Stepwise mutation of a nanobody designed against bacterial NrdH-redoxin

The target is bacterial NrdH-redoxin: MNDLVYPKILMYSRSFCSDCVRSKAFLDNNNIPYTEINILEDTKAQEKVISLNNGRATVPTIIINNSQKKIILSEPTDAELAKAISKLSLD

The starting nanobody, numbered sequentially like the target, is: QVQLQESGGGLVQAGGSLRLSCVASGRGSSNDIMVWFRQAPGKERKFVAAIAGSGTKYAESVKGRFTISRDNAKNTVHLQMNSLKPEDTAVYYCHSIDIRTKAAYWGKGTQVTVSS

All structures and changes in binding described here are computational predictions, and none has been checked by measurement.

The first step combines p.Thr56Ile in the binder's CDR2 with p.Ile97Val in CDR3, and predicted affinity decreases. Position 56 only grazes target Phe16 with either side chain. Ile97 lies loosely against target Arg14, Leu40, Gln46 and Ala57, whereas the shorter valine brushes only Arg14. Lost reach may matter, although the mutations are not separated. The starting design is retained.

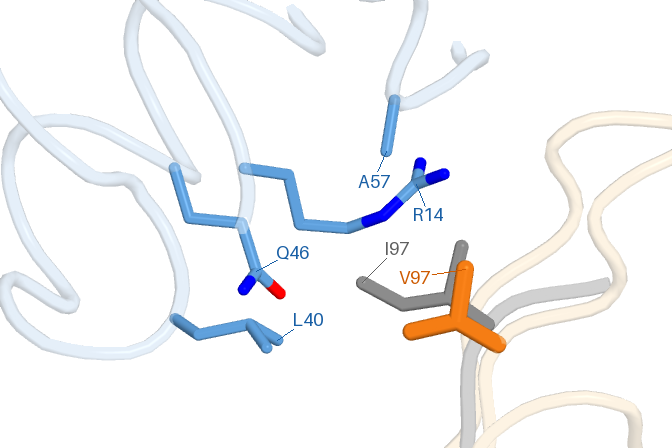
Binder p.Ile97Val with target Arg14, Leu40, Gln46 and Ala57, showing the old side chain in gray, the new one in orange and target residues in blue. Throughout, dashed lines are the polar contacts of just the one model drawn; the text goes by what most predictions agree on, which may be fewer bonds.

Next comes p.Ile97Arg alone, which is predicted to be severely damaging. No reliable complex is obtained, so the new contacts are unknown. A long, positive side chain is plausibly a poor fit beside target Arg14 and the nonpolar Leu40 and Ala57. Ile97 stays.

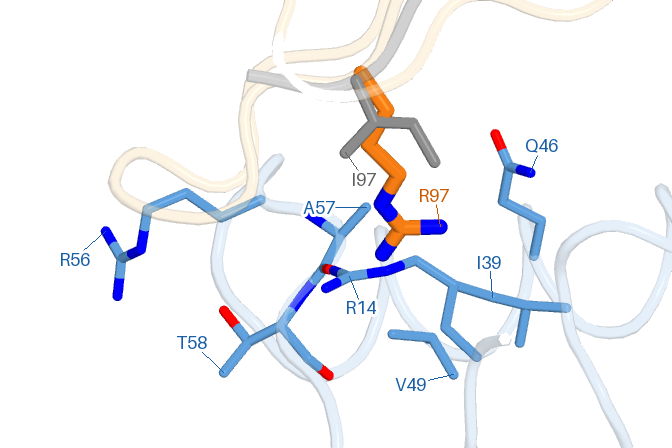
Binder p.Ile97Arg, superimposed on the earlier design's pose, with target Arg14, Ile39, Gln46, Val49, Arg56, Ala57 and Thr58.

With p.Ala50Glu and p.Lys57Ala, both in CDR2, computed binding goes down sharply, and the binder cannot be placed with confidence. Lys57 originally forms a hydrogen bond to target Ser15 and a salt bridge with Glu41, neither of which an alanine side chain can supply. Glu50 also brings a charge to a position bordering target Phe16 and Leu40. Either change could be responsible, and both are dropped.

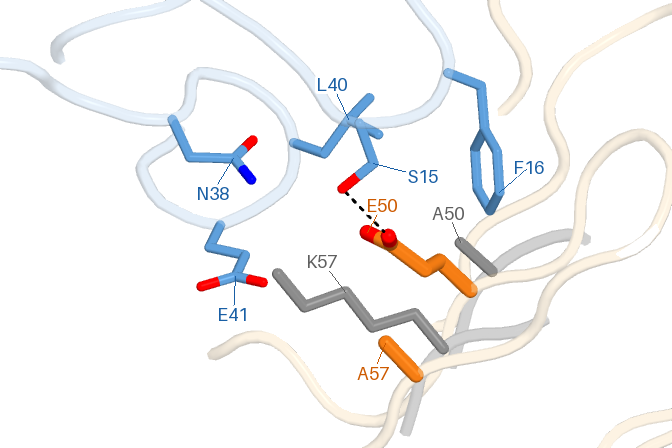
Binder p.Ala50Glu and p.Lys57Ala with target Ser15, Phe16, Asn38, Leu40 and Glu41.

The CDR2 mutation p.Gly55Val makes the modelled interaction weaker. Valine rests against target Phe16, which glycine hardly reaches, and binder Thr101 gains a backbone hydrogen bond to target Arg56. However, binder Lys102 now lies near the like charge of Arg56. That repulsion, or a branched residue straining the loop, may outweigh the gains. Glycine is kept.

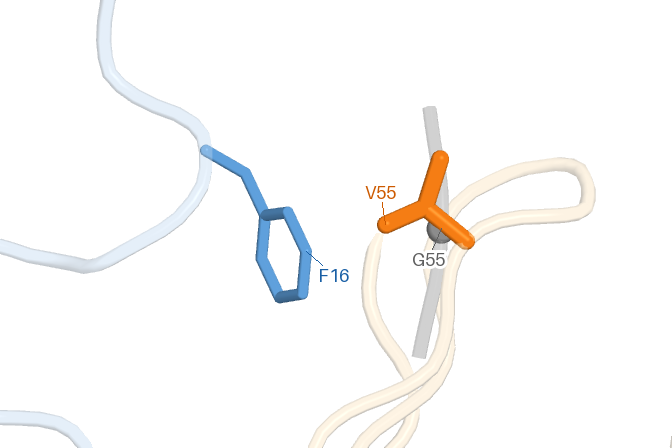
Binder p.Gly55Val with target Phe16.

In CDR1, p.Ile33Ser is predicted to be damaging. Isoleucine fits against target Arg14, Phe16 and Leu40, while serine offers only a hydrogen bond to Arg14. Binder Val35 and Ile97 move against Leu40, but the polar bond and this repacking apparently do not replace the hydrophobic contact. The starting design remains the best so far.

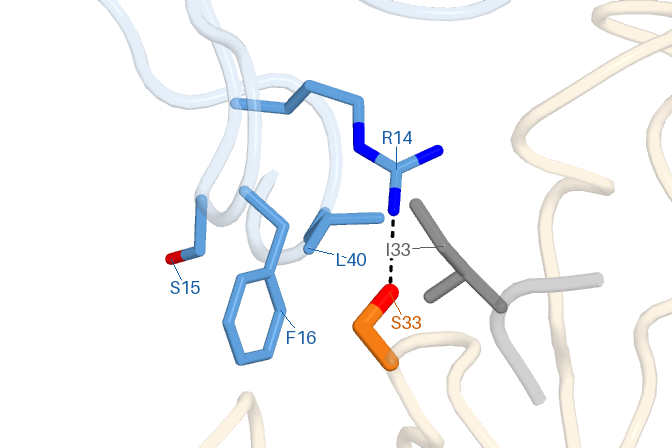
Binder p.Ile33Ser with target Arg14, Ser15, Phe16 and Leu40.

When p.Gly55Met in CDR2 is paired with p.His95Asn in CDR3, predicted affinity increases. The flexible methionine lies against the ring of target Phe16, and asparagine preserves histidine's hydrogen bond to target Gln46 with less bulk. Binder Arg45 also settles against target Thr43, and Ile97 against target Ala57. Neither mutation can be credited alone, and both enter the best design so far.

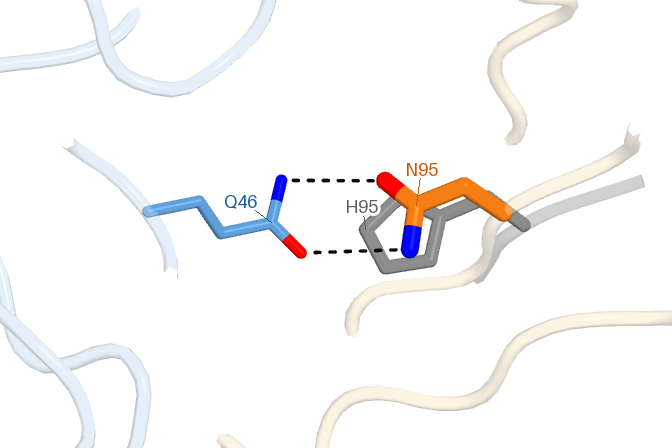
Binder p.His95Asn with target Gln46.

The following step introduces p.Ile99Arg and p.Ala104Ser into CDR3, and computed binding goes down. Ser104 makes a hydrogen bond to target Gln46, which alanine only skims. Arg99 remains peripheral, putting a positive charge near target Arg14. Meanwhile, binder Ile33 loses its packing on target Leu40, and Ile97 on Ala57. These losses may cost more than the new bond provides, and the pair is discarded.

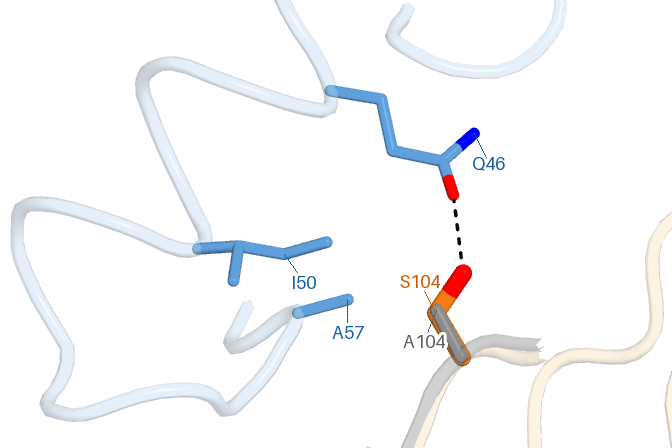
Binder p.Ala104Ser with target Gln46, Ile50 and Ala57.

Combining p.Met55Leu with the reversion p.Asn95His weakens the modelled interaction. Leucine still contacts target Phe16, and histidine both bonds to and leans on Gln46, yet binder Ile97 no longer sits snugly on target Ala57. That contact arrived together with Asn95, suggesting that histidine holds CDR3 differently, although Leu55 may contribute. Met55 and Asn95 are retained.

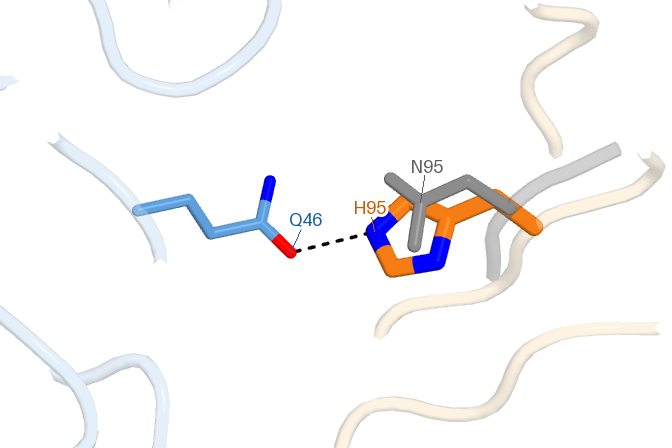
Binder p.Asn95His with target Gln46.

On its own, p.Asn95Ser causes a large decrease in predicted affinity. Serine appears too short to reach target Gln46 and makes no stable contact. The packing of binder Arg45 on target Thr43 and of Ile97 on Ala57 disappears as well. Asn95, which stays, thus seems to support the interface beyond its own hydrogen bond.

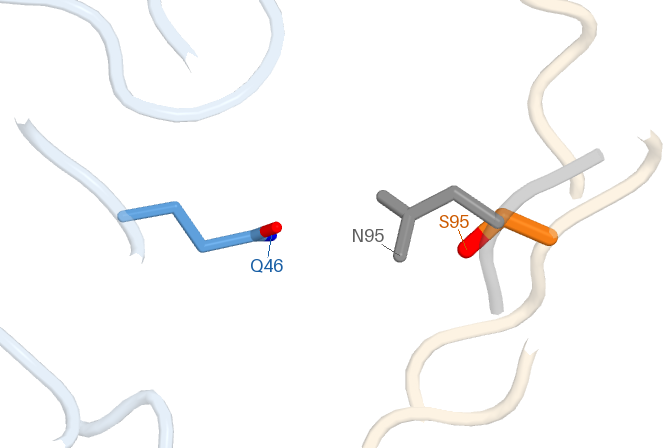
Binder p.Asn95Ser with target Gln46.

Together, p.Ile33Phe in CDR1 and p.Thr101Pro in CDR3 are predicted to be highly damaging, and no dependable binding orientation emerges. An aromatic ring may crowd the space that Ile33 fills among target Arg14, Phe16 and Leu40. Proline restricts the backbone at the point where Thr101 forms a hydrogen bond to target Arg56. The effects cannot be told apart, and neither mutation is adopted.

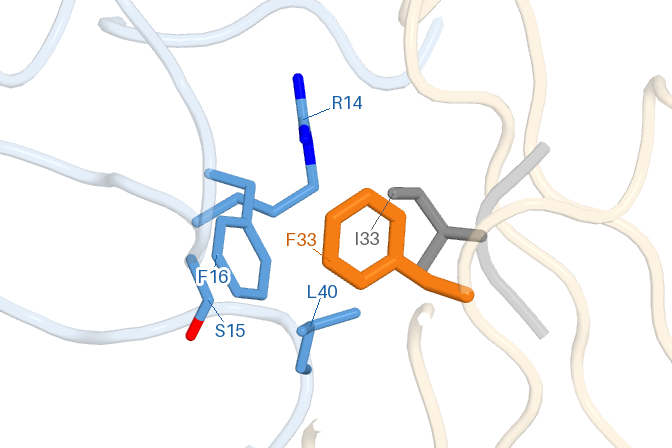
Binder p.Ile33Phe with target Arg14, Ser15, Phe16 and Leu40.

For p.Ala50Arg in CDR2 with p.Asn95Leu in CDR3, the modelled interaction gets much weaker, leaving the complex too uncertain to assign contacts. Ala50 now sits against target Phe16, where a large charged residue may not fit, as the earlier glutamate also suggests. The leucine side chain cannot form a hydrogen bond to target Gln46. Either could explain the result, and both are set aside.

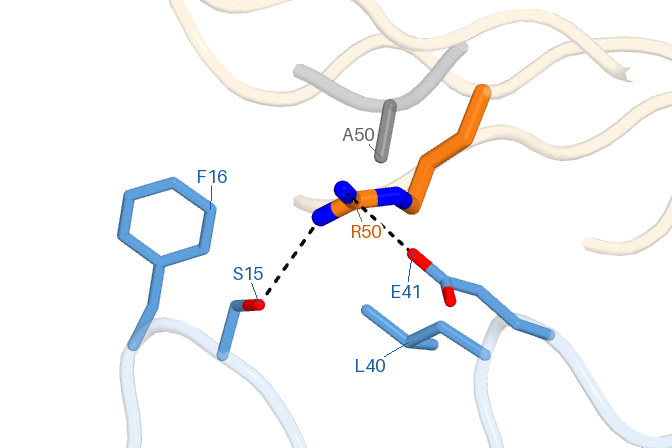
Binder p.Ala50Arg with target Ser15, Phe16, Leu40 and Glu41.

The single CDR3 mutation p.Lys102Asn lowers predicted affinity. Asparagine maintains lysine's packing on target Arg56, Ala57 and Thr58, along with the main-chain hydrogen bond to Ala57. Only the salt bridge to target Glu75 is lost, which points to the value of a long, positive side chain here. Lys102 is kept.

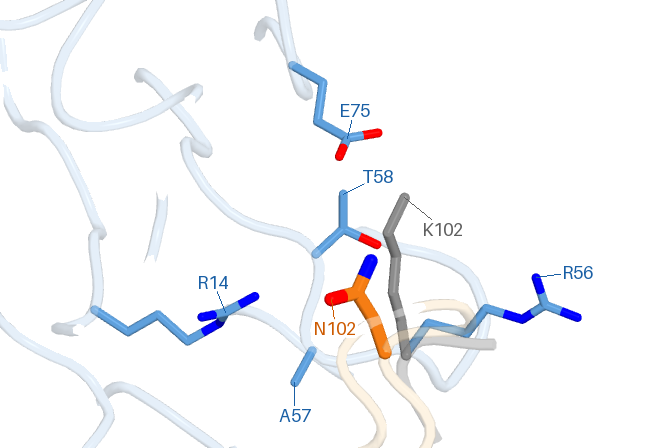
Binder p.Lys102Asn with target Arg14, Arg56, Ala57, Thr58 and Glu75.

In CDR2, p.Ala52Gln is predicted to be advantageous. Both residues lie against target Phe16, and no new partner appears. The longer glutamine may cover more of the ring, but the contacts do not establish the cause. Gln52 joins the best design so far.

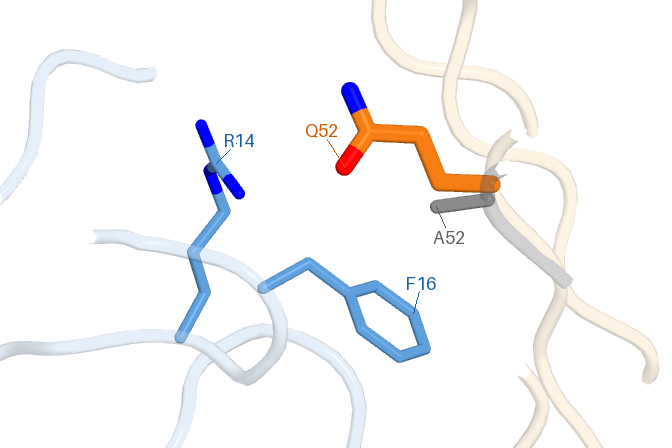
Binder p.Ala52Gln with target Arg14 and Phe16.

With p.Ile51Leu in CDR2 and p.Ala103Leu in CDR3, computed binding goes up. Position 51 stays at the fringe of target Phe16. Leu103 brushes target Gly55, as alanine does, and extends to Arg56, while binder Lys102 loses its packing on target Ala57. These small shifts do not explain the gain or show which mutation provides it. Both are carried forward.

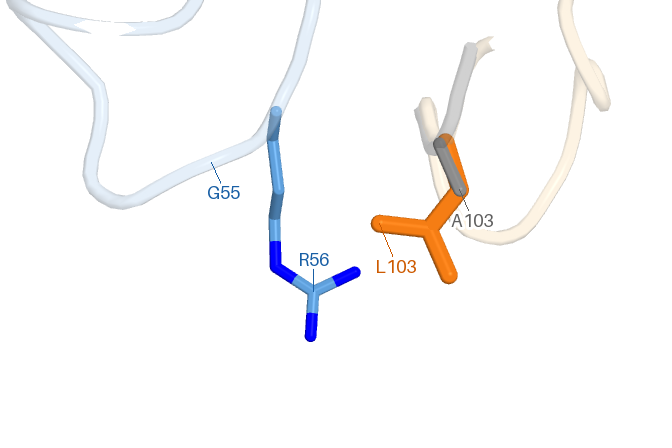
Binder p.Ala103Leu with target Gly55 and Arg56.

Pairing p.Met55Ser in CDR2 with p.Ile97Val in CDR3 makes predicted affinity decrease steeply. Serine still meets target Phe16 but offers far less nonpolar surface, and valine only skims target Leu40, Gln46 and Ala57, losing isoleucine's close fit on Ala57. Binder Ile33 gains contact with Phe16, apparently without compensating. Either shortening may contribute, and neither is kept.

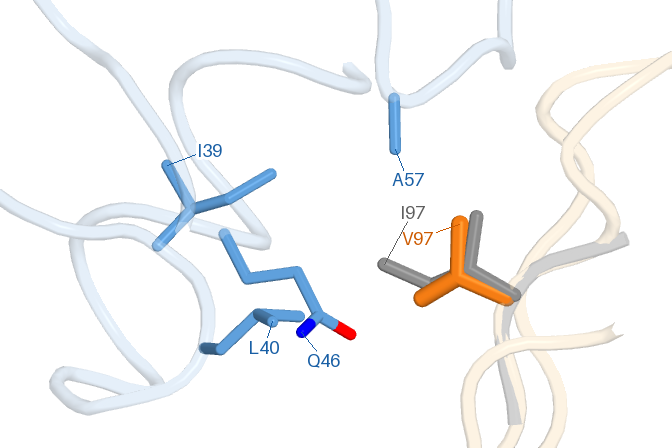
Binder p.Ile97Val with target Ile39, Leu40, Gln46 and Ala57.

The CDR1 mutations p.Ile33Tyr and p.Val35Ala make computed binding go down markedly. Tyrosine rests on target Phe16 and Leu40 in place of Arg14 and Leu40, while alanine gives up valine's contact with Leu40. Binder Ala50 loses its packing on Phe16, although Gln52 and Lys57 gain hydrogen bonds to target Arg14 and Ser15, respectively. The pair probably disturbs the hydrophobic fit and is not retained.

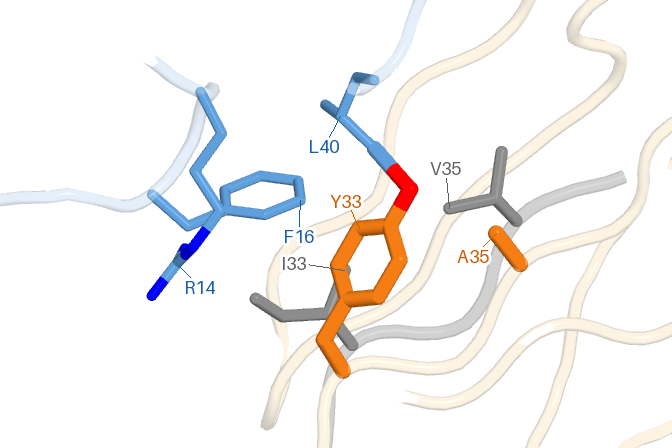
Binder p.Ile33Tyr and p.Val35Ala with target Arg14, Phe16 and Leu40.

The best design overall carries p.Ile51Leu, p.Ala52Gln, p.Gly55Met, p.His95Asn and p.Ala103Leu. Its interface is modelled with confidence, and its predicted binding is much stronger than that of the starting nanobody.

Its sequence is: QVQLQESGGGLVQAGGSLRLSCVASGRGSSNDIMVWFRQAPGKERKFVAALQGSMTKYAESVKGRFTISRDNAKNTVHLQMNSLKPEDTAVYYCNSIDIRTKLAYWGKGTQVTVSS

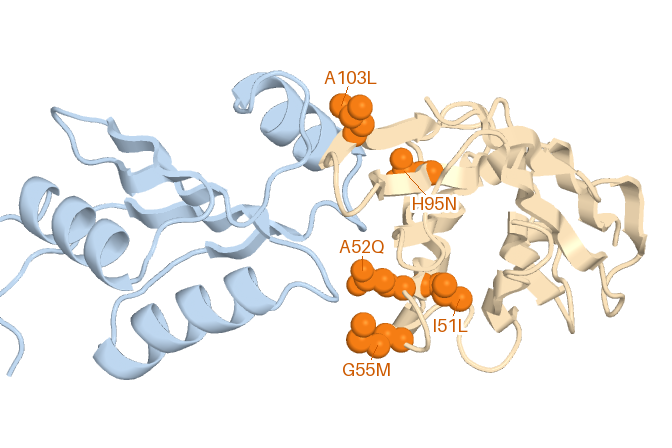
The whole final complex, with the target in pale blue, the binder in pale orange and side chains that differ from the start as orange spheres.

Against this target, the predictions favor close, largely nonpolar coverage of Phe16 and Leu40. Binder Ile33 and Val35 cover Leu40, while a small Ala50 and the longer, uncharged Gln52 and Met55 surround Phe16. In CDR3, they favor Asn95, a compact polar residue that reaches target Gln46, and Ile97 against target Ala57. The backbone at binder positions 101 and 102 bonds to target Arg56 and Ala57. Lysine is preferred at 102, probably for its access to target Glu75, although that salt bridge is not evident in the final model. Binder Lys57 and Glu44 pair with target Glu41 and Lys44, respectively, and the untested framework residues Phe37, Arg45, Phe47 and Trp106 cover target Glu41 and Thr43.

The predictions disfavor serine at binder positions 33 and 95, valine at 55, arginine at 97 and loss of the charge at 102. On evidence from paired mutations only, they also argue against aromatic rings at 33, charges at 50, shortening at 35, 57 or 97, and proline at 101. An added hydrogen bond is not expected to help when it comes at the expense of established hydrophobic packing.